User: The target is an FHA domain-containing protein from Cytophagales.

Target sequence: MPEVLGWLIVHDEKTASQTFNLKKGLNTVGRISRKSPSDLMIQTEDRYMSRPHCTIEVKINKMGQVDYVLQDGARQPDGTRKKSQNGTFLNGQEPALHPSEQIYLKDGDTVQIGETKVVLKTYQMSESLQKAHRQVEGTDYTRTILSFN

Starting minibinder sequence: EEELERRERRREEFLREFDRFYREFEAEFREAQRRRGEREPGFGPEVLEDIREFFNRNRQEIRLVLRSEDPEARREFQEAFVREFLRQLEEEQ

Backbone model:
């Protein structure tokens, strides 16, 4: 099983593109911080992004498939969960995620943390970082909500 | 501020709607199984866990239908959702 199981790619009008490797287990995501570092630290001036802001858990199911589970906030050293100040939004949808919600992400899903958007690229749909990056670069900054059905 | 409180209230209200939808799904699932003549081995942890996983994997679609505030669309979605779950259970047999 490869050590890198996917990528989180900053794809946002105001923030320079940045790419982070996703590893099995918990990956906290947030604005760069010396005192409260996240596993994936986005270099940005976005003051609405918390440190950390959300968590993506990467796990392998019994079928050998990789699951990517998003949750607002992060666990603290004392075991409690601290929610983000401004909420975590999935695919442009209101309302923000409740901190108790655990949502399975799909390839190409866009997560908004503060004013910054990041895109998930899964290992199974992207065989290399270069391919994943090209796919994201071709997507506009606004995600169209698809109808259910 | 007031905006943060409003945002938190919307989140809580939505979570309650989601919980209501889940309970309605459970009721409809049990009724659908009775109509098909299948006997549930009591509510064992396997079926409940399968339901939770199915819900978690389709949470985005559920959020969309609940956001629409369209009772007819919600009912149609729930019926299709129960049928799909039952189909997946049959495949695992």
């Amino acid at each position: 099983m490869p050590e890198v199981l996917g990528w989180l790619i900053v794809h946002d009008e105001k923030t320079a593109s940045q790419t982070f490797n996703l590893k099995k287990g918990l990956n906290t995501v947030g604005r760069i911080s010396r005192k409260s570092p996240s596993d994936l630290m986005i270099q940005t001036e976005d003051r609405y992004m918390s440190r950390p802001h959300c968590t993506i858990e990467v796990k392998i199911n019994k079928m050998g498939q990789v699951d990517y589970v998003l949750q607002d906030g992060a666990r603290q050293p004392d075991g409690t969960r601290k929610k983000s100040q401004n909420g975590t939004f999935l695919n442009g949808q209101e309302p923000a995620l409740h901190p108790s919600e655990q949502i399975y992400l799909k390839d190409g899903d866009t997560v908004q943390i503060g004013e910054t958007k990041v895109v998930l690229k899964t290992y199974q749909m992207s065989e290399s970082l270069q391919k994943a990056h090209r796919q994201v670069e071709g997507t506009d900054y606004t995600r169209t909500i698809l109808s259910f059905n | 501020e007031e905006e943060l409180e409003r945002r938190e209230r919307r989140r809580e209200e939505f979570l309650r709607e989601f919980d209501r939808f889940y309970r309605e799904f459970e009721a409809e699932f049990r009724e659908a199984q009775r109509r098909r003549g299948e006997r549930e081995p009591g509510f064992g942890p396997e079926v409940l866990e399968d339901i939770r996983e199915f819900f978690n994997r389709n949470r985005q679609e559920i959020r969309l239908v609940l956001r629409s505030e369209d009772p007819e669309a919600r009912r149609e979605f729930q019926e299709a959702f129960v049928r799909e779950f039952l189909r997946q259970l049959e495949e695992e047999q």

Reply: All structures and binding effects described here are computed predictions, not laboratory measurements.

User: What does the binder edit N56A do?

Reply: N56, on helix 2, rests against the target's Y104. The edit leaves predicted stability about the same, so the starting design remains the current lead. Alanine still touches Y104, which suggests that this contact does not need the amide.

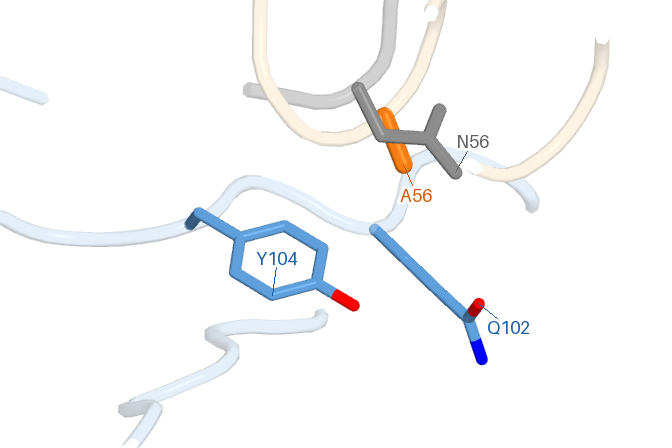
N56A beside target Q102 and Y104, with the old side chain gray, the new one orange and target residues blue. In every panel, a dashed line is a polar contact in that particular model; the discussion ignores those that don't recur across predictions.

User: What about R7F, E12M and R67K together?

Reply: On helix 1, R7 hydrogen-bonds to the backbone of target N86, and E12 to target H98. On helix 2, R67 lies against target Q93. The calculation disfavors this mutant and cannot place it reliably on the target. Losing two polar contacts may be the cause, but no single edit can be blamed.

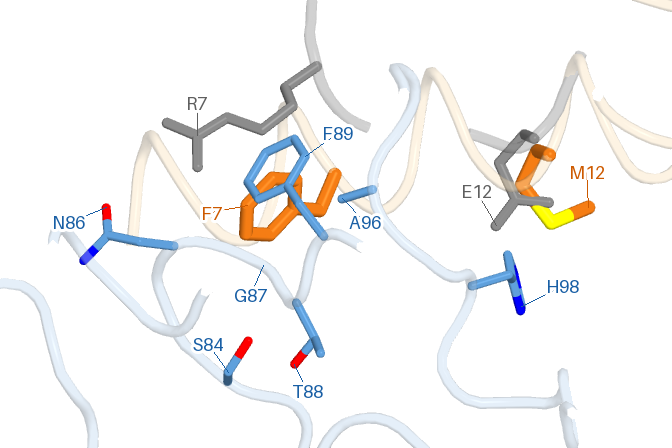
R7F and E12M laid onto the earlier design's pose, near target N86, F89 and H98.

User: How does E61R fare?

Reply: E61, on helix 2, forms a salt bridge with target K106. Reversing its charge is predicted to destabilize the complex. No dependable binding arrangement emerges, though an arginine would plausibly repel the lysine that glutamate attracts.

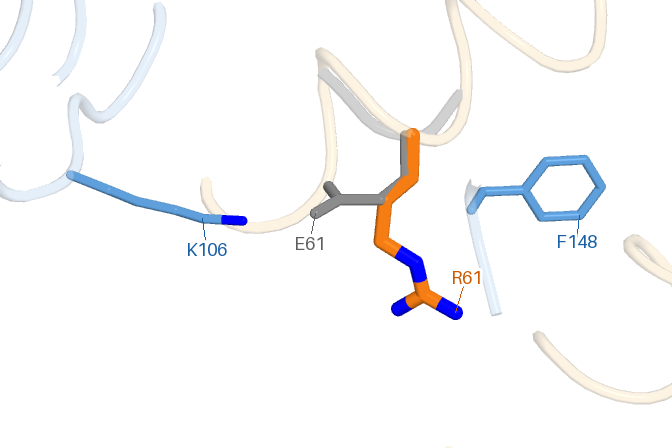
E61R overlaid on the earlier design's pose, with target K106 and F148.

User: And the combination of E53R, Q60R and F77D?

Reply: On helix 2, E53 hydrogen-bonds to target Y104 and sits near the similarly charged target D67. Q60 touches the target's L90 and I103 and hydrogen-bonds to its N91 and D109. F77, on helix 3, has no consistent contact with the target. The combination is disfavored by the calculation, and its placement is uncertain. Replacing an aromatic ring with a charge could disturb the binder's own fold, but the three effects cannot be separated.

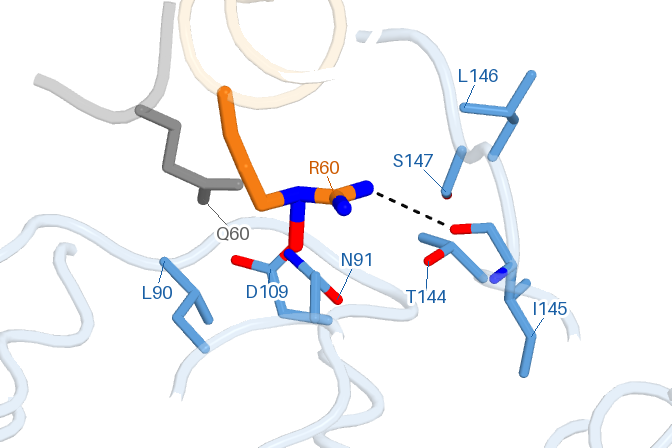
Q60R with target residues including L90, N91 and D109.

User: What happens with R59K?

Reply: R59, on helix 2, lies against target E101 and I103 and forms a salt bridge with E101. Lysine is predicted to destabilize the complex. There is no trustworthy pose to explain why, but positive charge alone appears insufficient here.

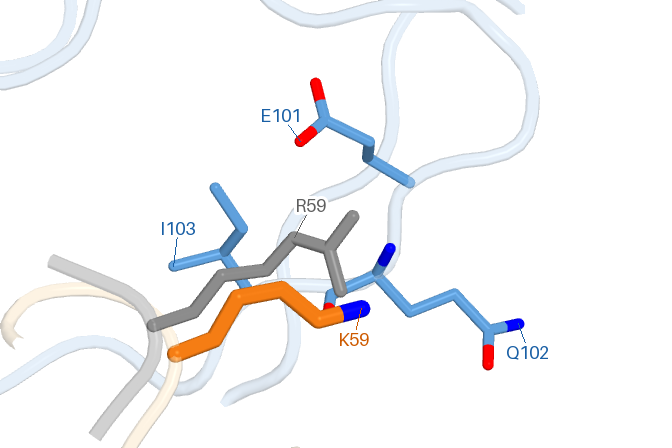
R59K near target E101, Q102 and I103.

User: And R59G at the same position?

Reply: This removes the side chain that meets target E101 and I103. The calculation favors the mutant, which becomes the current lead. Glycine makes no lasting target contact, but binder R63 now reaches target L97, and binder R11 gains a salt bridge with target D72. Removing a long side chain may let neighboring residues settle against the target, room that lysine would not provide.

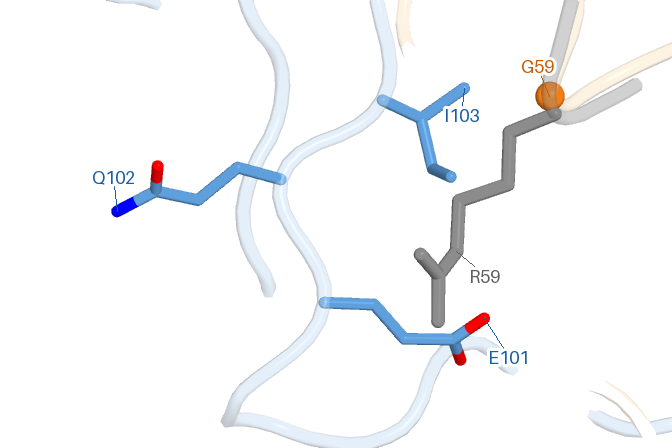
R59G near target E101, Q102 and I103.

User: What comes of adding F14Y, F18Y and N56A?

Reply: On helix 1, F14 rests on target P95, while F18 has no regular partner on the target. N56 touches target Y104. Together the edits are predicted to stabilize the complex greatly, and all three join R59G in the current lead.

Y14 keeps the proline contact and also touches and hydrogen-bonds to target E101. Y18 lies against target H98 and E101. A56 meets target Q102 and Y104, with a backbone-to-backbone hydrogen bond to the latter. The binder also shifts: its R7 leaves target N86 for a salt bridge with target E94, near the positive target R143, and its E8 and R11 lose their salt bridges. Since N56A alone changed little, the tyrosines may be responsible, their hydroxyls suiting a polar surface, but this mutant does not isolate any edit.

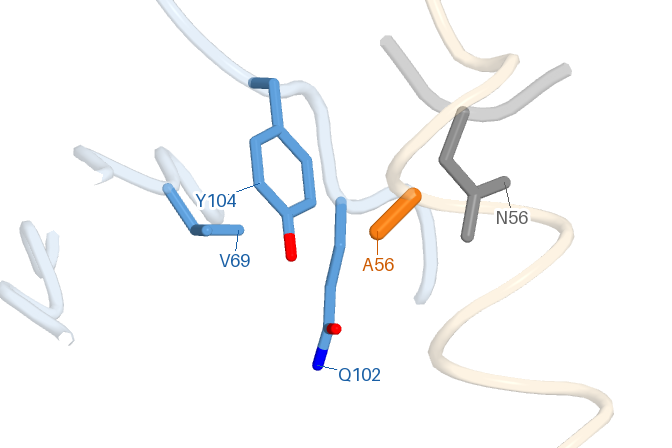
N56A with target V69, Q102 and Y104.

User: What does R67A do to that design?

Reply: Binder R67 now lies along target Q93 and P95 and hydrogen-bonds to the backbone of target E94. Shortening it is disfavored by the calculation. Alanine only grazes P95, and binder Q60 and R63 each lose a hydrogen bond to the target backbone, although R63 gains contact with target E101. The arginine probably helps hold helix 2 against this loop.

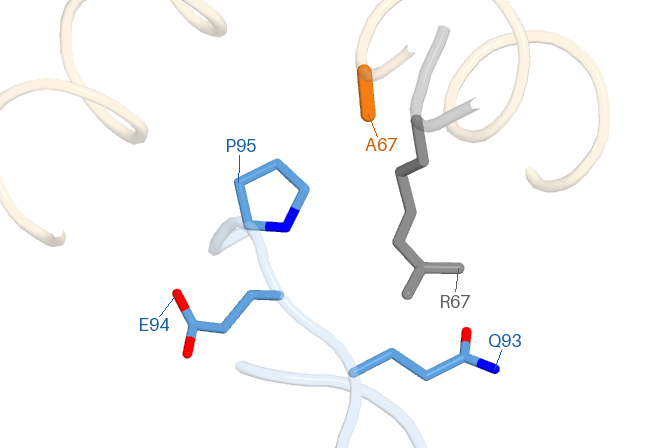
R67A beside target Q93, E94 and P95.

User: How about Y18R?

Reply: Binder Y18 sits against target H98 and E101. Arginine here is predicted to destabilize the complex. It forms a salt bridge with E101 but gives up H98, and binder D19 loses its hold on that histidine too. The new charge pair apparently does not make up for those losses.

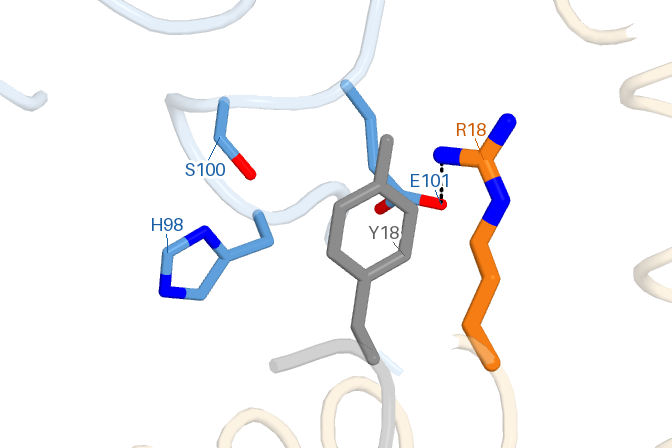
Y18R with target H98, S100 and E101.

User: What if the edit is Y18H?

Reply: A smaller ring replaces the tyrosine that meets target H98 and E101. The calculation disfavors it. H18 makes no sustained target contact, and binder R7 loses its salt bridge with target E94. Taken with the arginine result, this suggests that the position needs both tyrosine's reach and its broad ring.

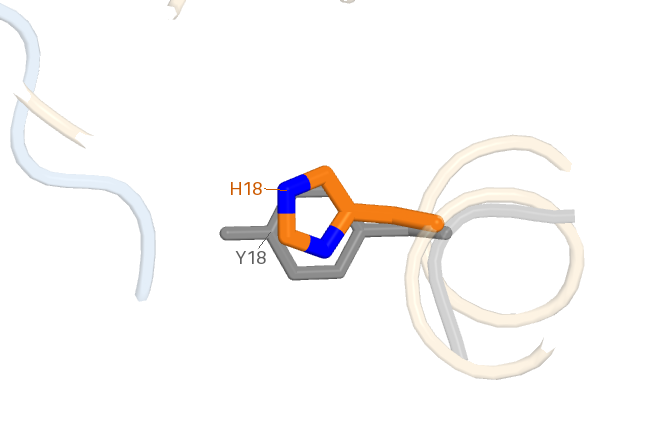
Y18H with the old binder laid onto the new pose and no target residue close enough to draw.

User: What is the effect of A56V?

Reply: Binder A56 touches target Q102 and Y104 and shares a backbone hydrogen bond with Y104. Valine is predicted to destabilize the complex. It keeps all of these contacts, so they do not explain the result. Elsewhere, binder R7 parts from target E94, while binder Q60 gains target L90 and D109. Valine's branched side chain may suit the helix less well than alanine or asparagine does.

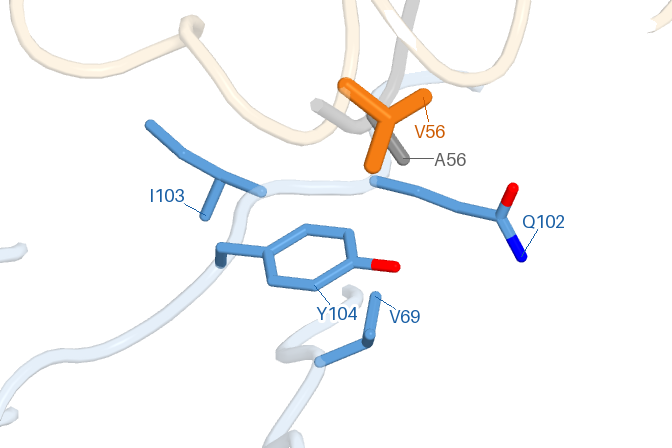
A56V among target V69, Q102, I103 and Y104.

User: How does Y14M compare with the current lead?

Reply: Binder Y14 spans target P95 and E101, hydrogen-bonding to the glutamate. This mutant is strongly disfavored by the calculation. Methionine retains P95 but loses E101, and helix 1 trades the salt bridge from its R7 to target E94 for one from its E8 to target K83. Tyrosine probably fits because it offers a ring to the proline and a hydroxyl to the carboxylate, whereas neither methionine nor the original phenylalanine supplies both.

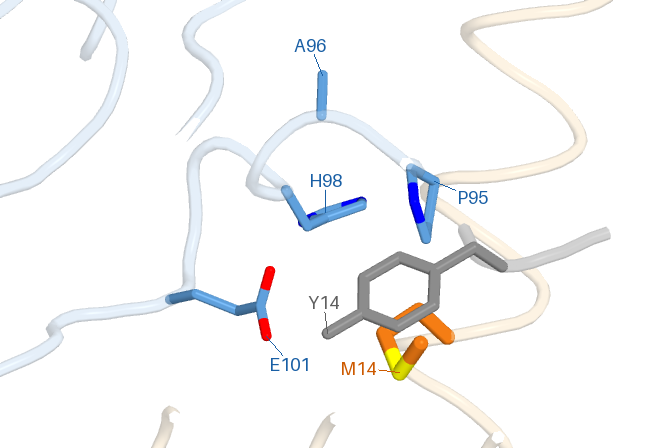
Y14M near target P95, A96, H98 and E101.

User: And D19Y?

Reply: D19, on helix 1, touches target H98 and hydrogen-bonds to it. The edit is predicted to destabilize the complex. The binder shifts, Y19 merely brushes target S100, and binder R7 loses target E94, while binder E8 and R11 find salt bridges elsewhere. A short hydrogen-bond acceptor seems to match the histidine better than a bulky ring.

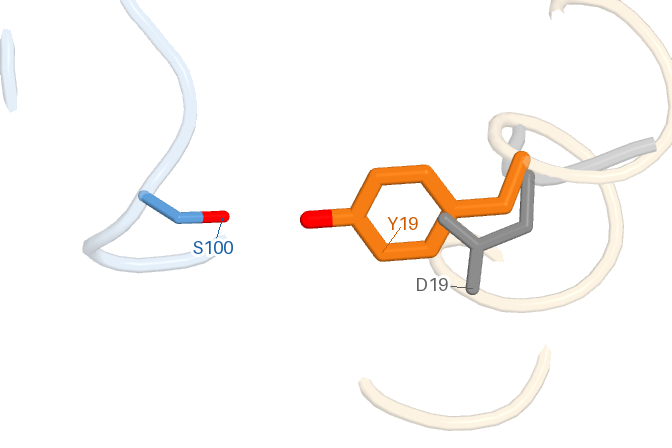
D19Y near target S100, with the old binder laid onto the new pose.

User: What does R67L change?

Reply: It replaces the arginine that contacts target Q93, P95 and the backbone of E94. The calculation disfavors leucine, which keeps only P95. Since alanine also falls short, the position likely calls for length and a hydrogen-bond donor as well as nonpolar surface.

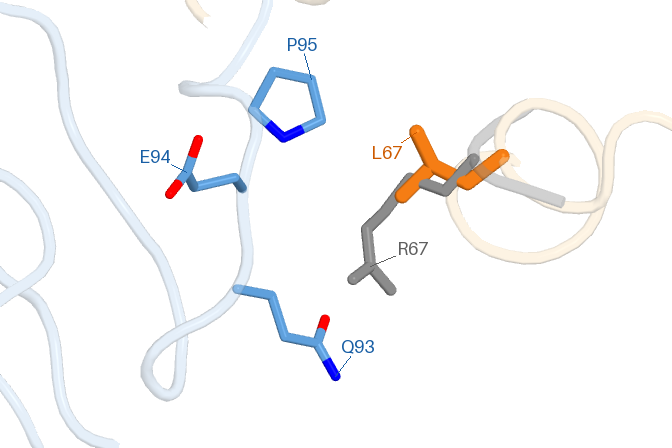
R67L beside target Q93, E94 and P95.

User: What about R52F?

Reply: R52, on helix 2, makes only glancing contact with target Q102. Phenylalanine is predicted to destabilize the complex. The ring finds no stable partner on the target, and contacts on helix 1 rearrange, with binder R7 moving from target E94 to target F89. An exposed hydrophobic group may be costly, but the local contacts offer little explanation.

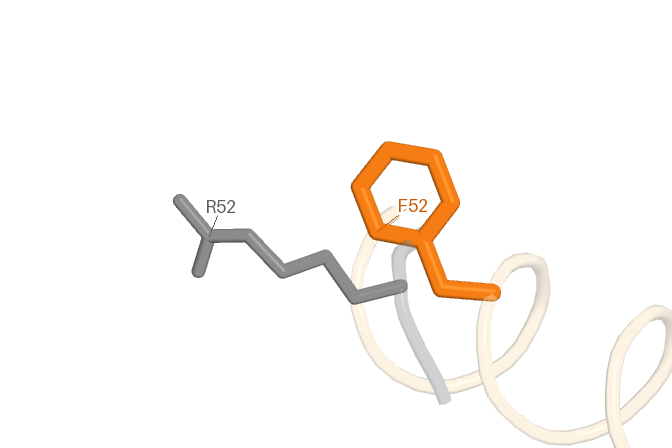
R52F, with no target residue near enough to be drawn.

User: What happens with Q60R by itself?

Reply: In the current lead, Q60 touches target I103 and hydrogen-bonds to the backbone of target Y104. Arginine is favored by the calculation and is carried forward. It keeps both interactions, lies against target K106 and adds a salt bridge with target D109, which presumably outweighs the lysine's nearby positive charge. The earlier mutant containing Q60R may therefore have suffered from its other edits or from its different background.

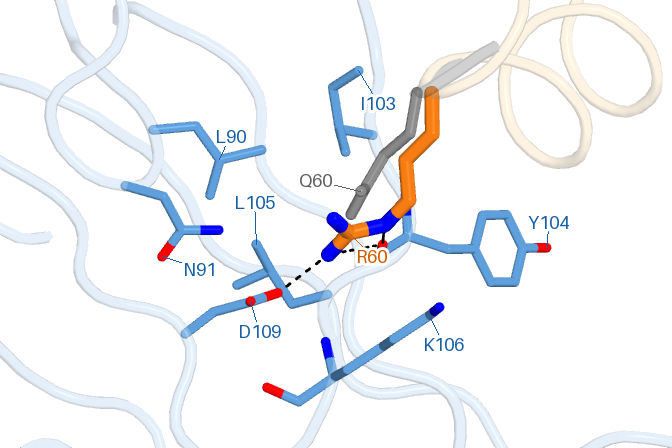
Q60R with target residues including I103, Y104, K106 and D109.

User: How does R11Q fare?

Reply: R11, on helix 1, only skims target N86, G87, P95 and A96. Glutamine is predicted to stabilize the complex, making this mutant the current lead. Q11 settles against target P95 and A96 and hydrogen-bonds to the backbone of A96. A shorter, neutral side chain seems to fit this loop more closely.

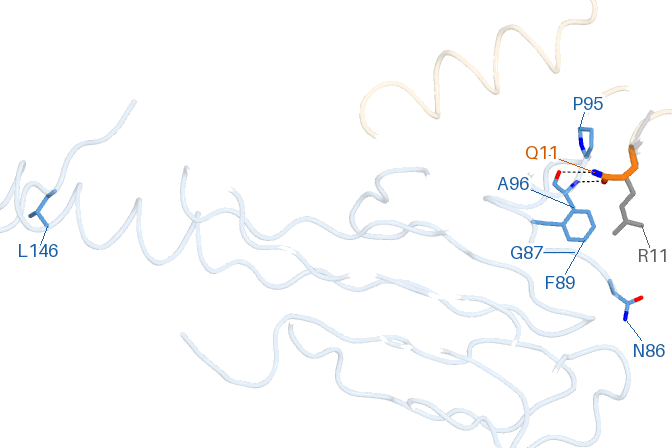
R11Q with target residues including N86, G87, P95 and A96.

User: Which design is best overall?

Reply: It is the one carrying R11Q, F14Y, F18Y, N56A, R59G and Q60R. The calculation strongly favors it over the starting design and models its interface with confidence.

Final sequence: EEELERRERRQEEYLREYDRFYREFEAEFREAQRRRGEREPGFGPEVLEDIREFFARNGREIRLVLRSEDPEARREFQEAFVREFLRQLEEEQ

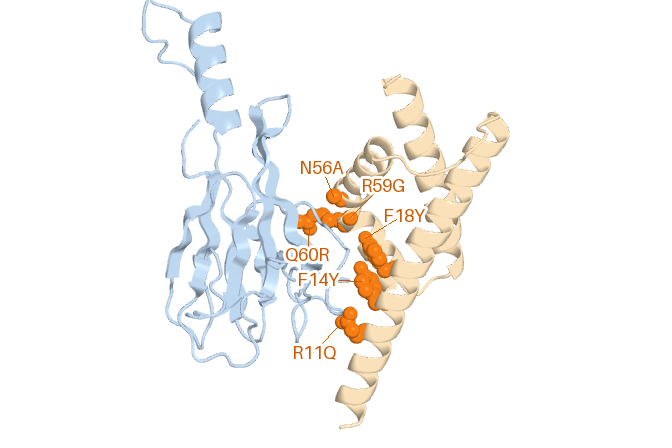
The whole final complex, with the target pale blue, the binder pale orange and side chains that differ from the start as orange spheres.

User: What does this target want from a binder?

Reply: The predictions favor two helices gripping the target's loop from Q93 to K106. On binder helix 1, they favor tyrosine at 14 most clearly, covering target P95 and hydrogen-bonding to target E101. They also prefer tyrosine at 18 and aspartate at 19, which join binder L15 around target H98, and a neutral glutamine at 11 that bonds to the loop backbone. Binder R7 pairs with target E94, a contact that several disfavored mutants lose.

On binder helix 2, the predictions favor small residues at 56 and 59, alanine and glycine respectively, and long hydrogen-bond donors nearby. Binder R60 reaches target D109 and the backbone of target Y104, while binder R63 and R67 bond to the target backbone from Q93 to P95. Binder E53 and R57 rest against target Y104, and E53 also pairs with target K59.

In the binder, the predictions argue against replacing either tyrosine with the side chains tried, branching at 56, lysine at 59, charge reversal at 61, aromatic rings at 19 or 52, and shorter nonpolar residues at 67. An added salt bridge is no guarantee of better predicted binding: it is favored at 60, where the existing contacts survive, and disfavored at 18, where contact with target H98 is lost.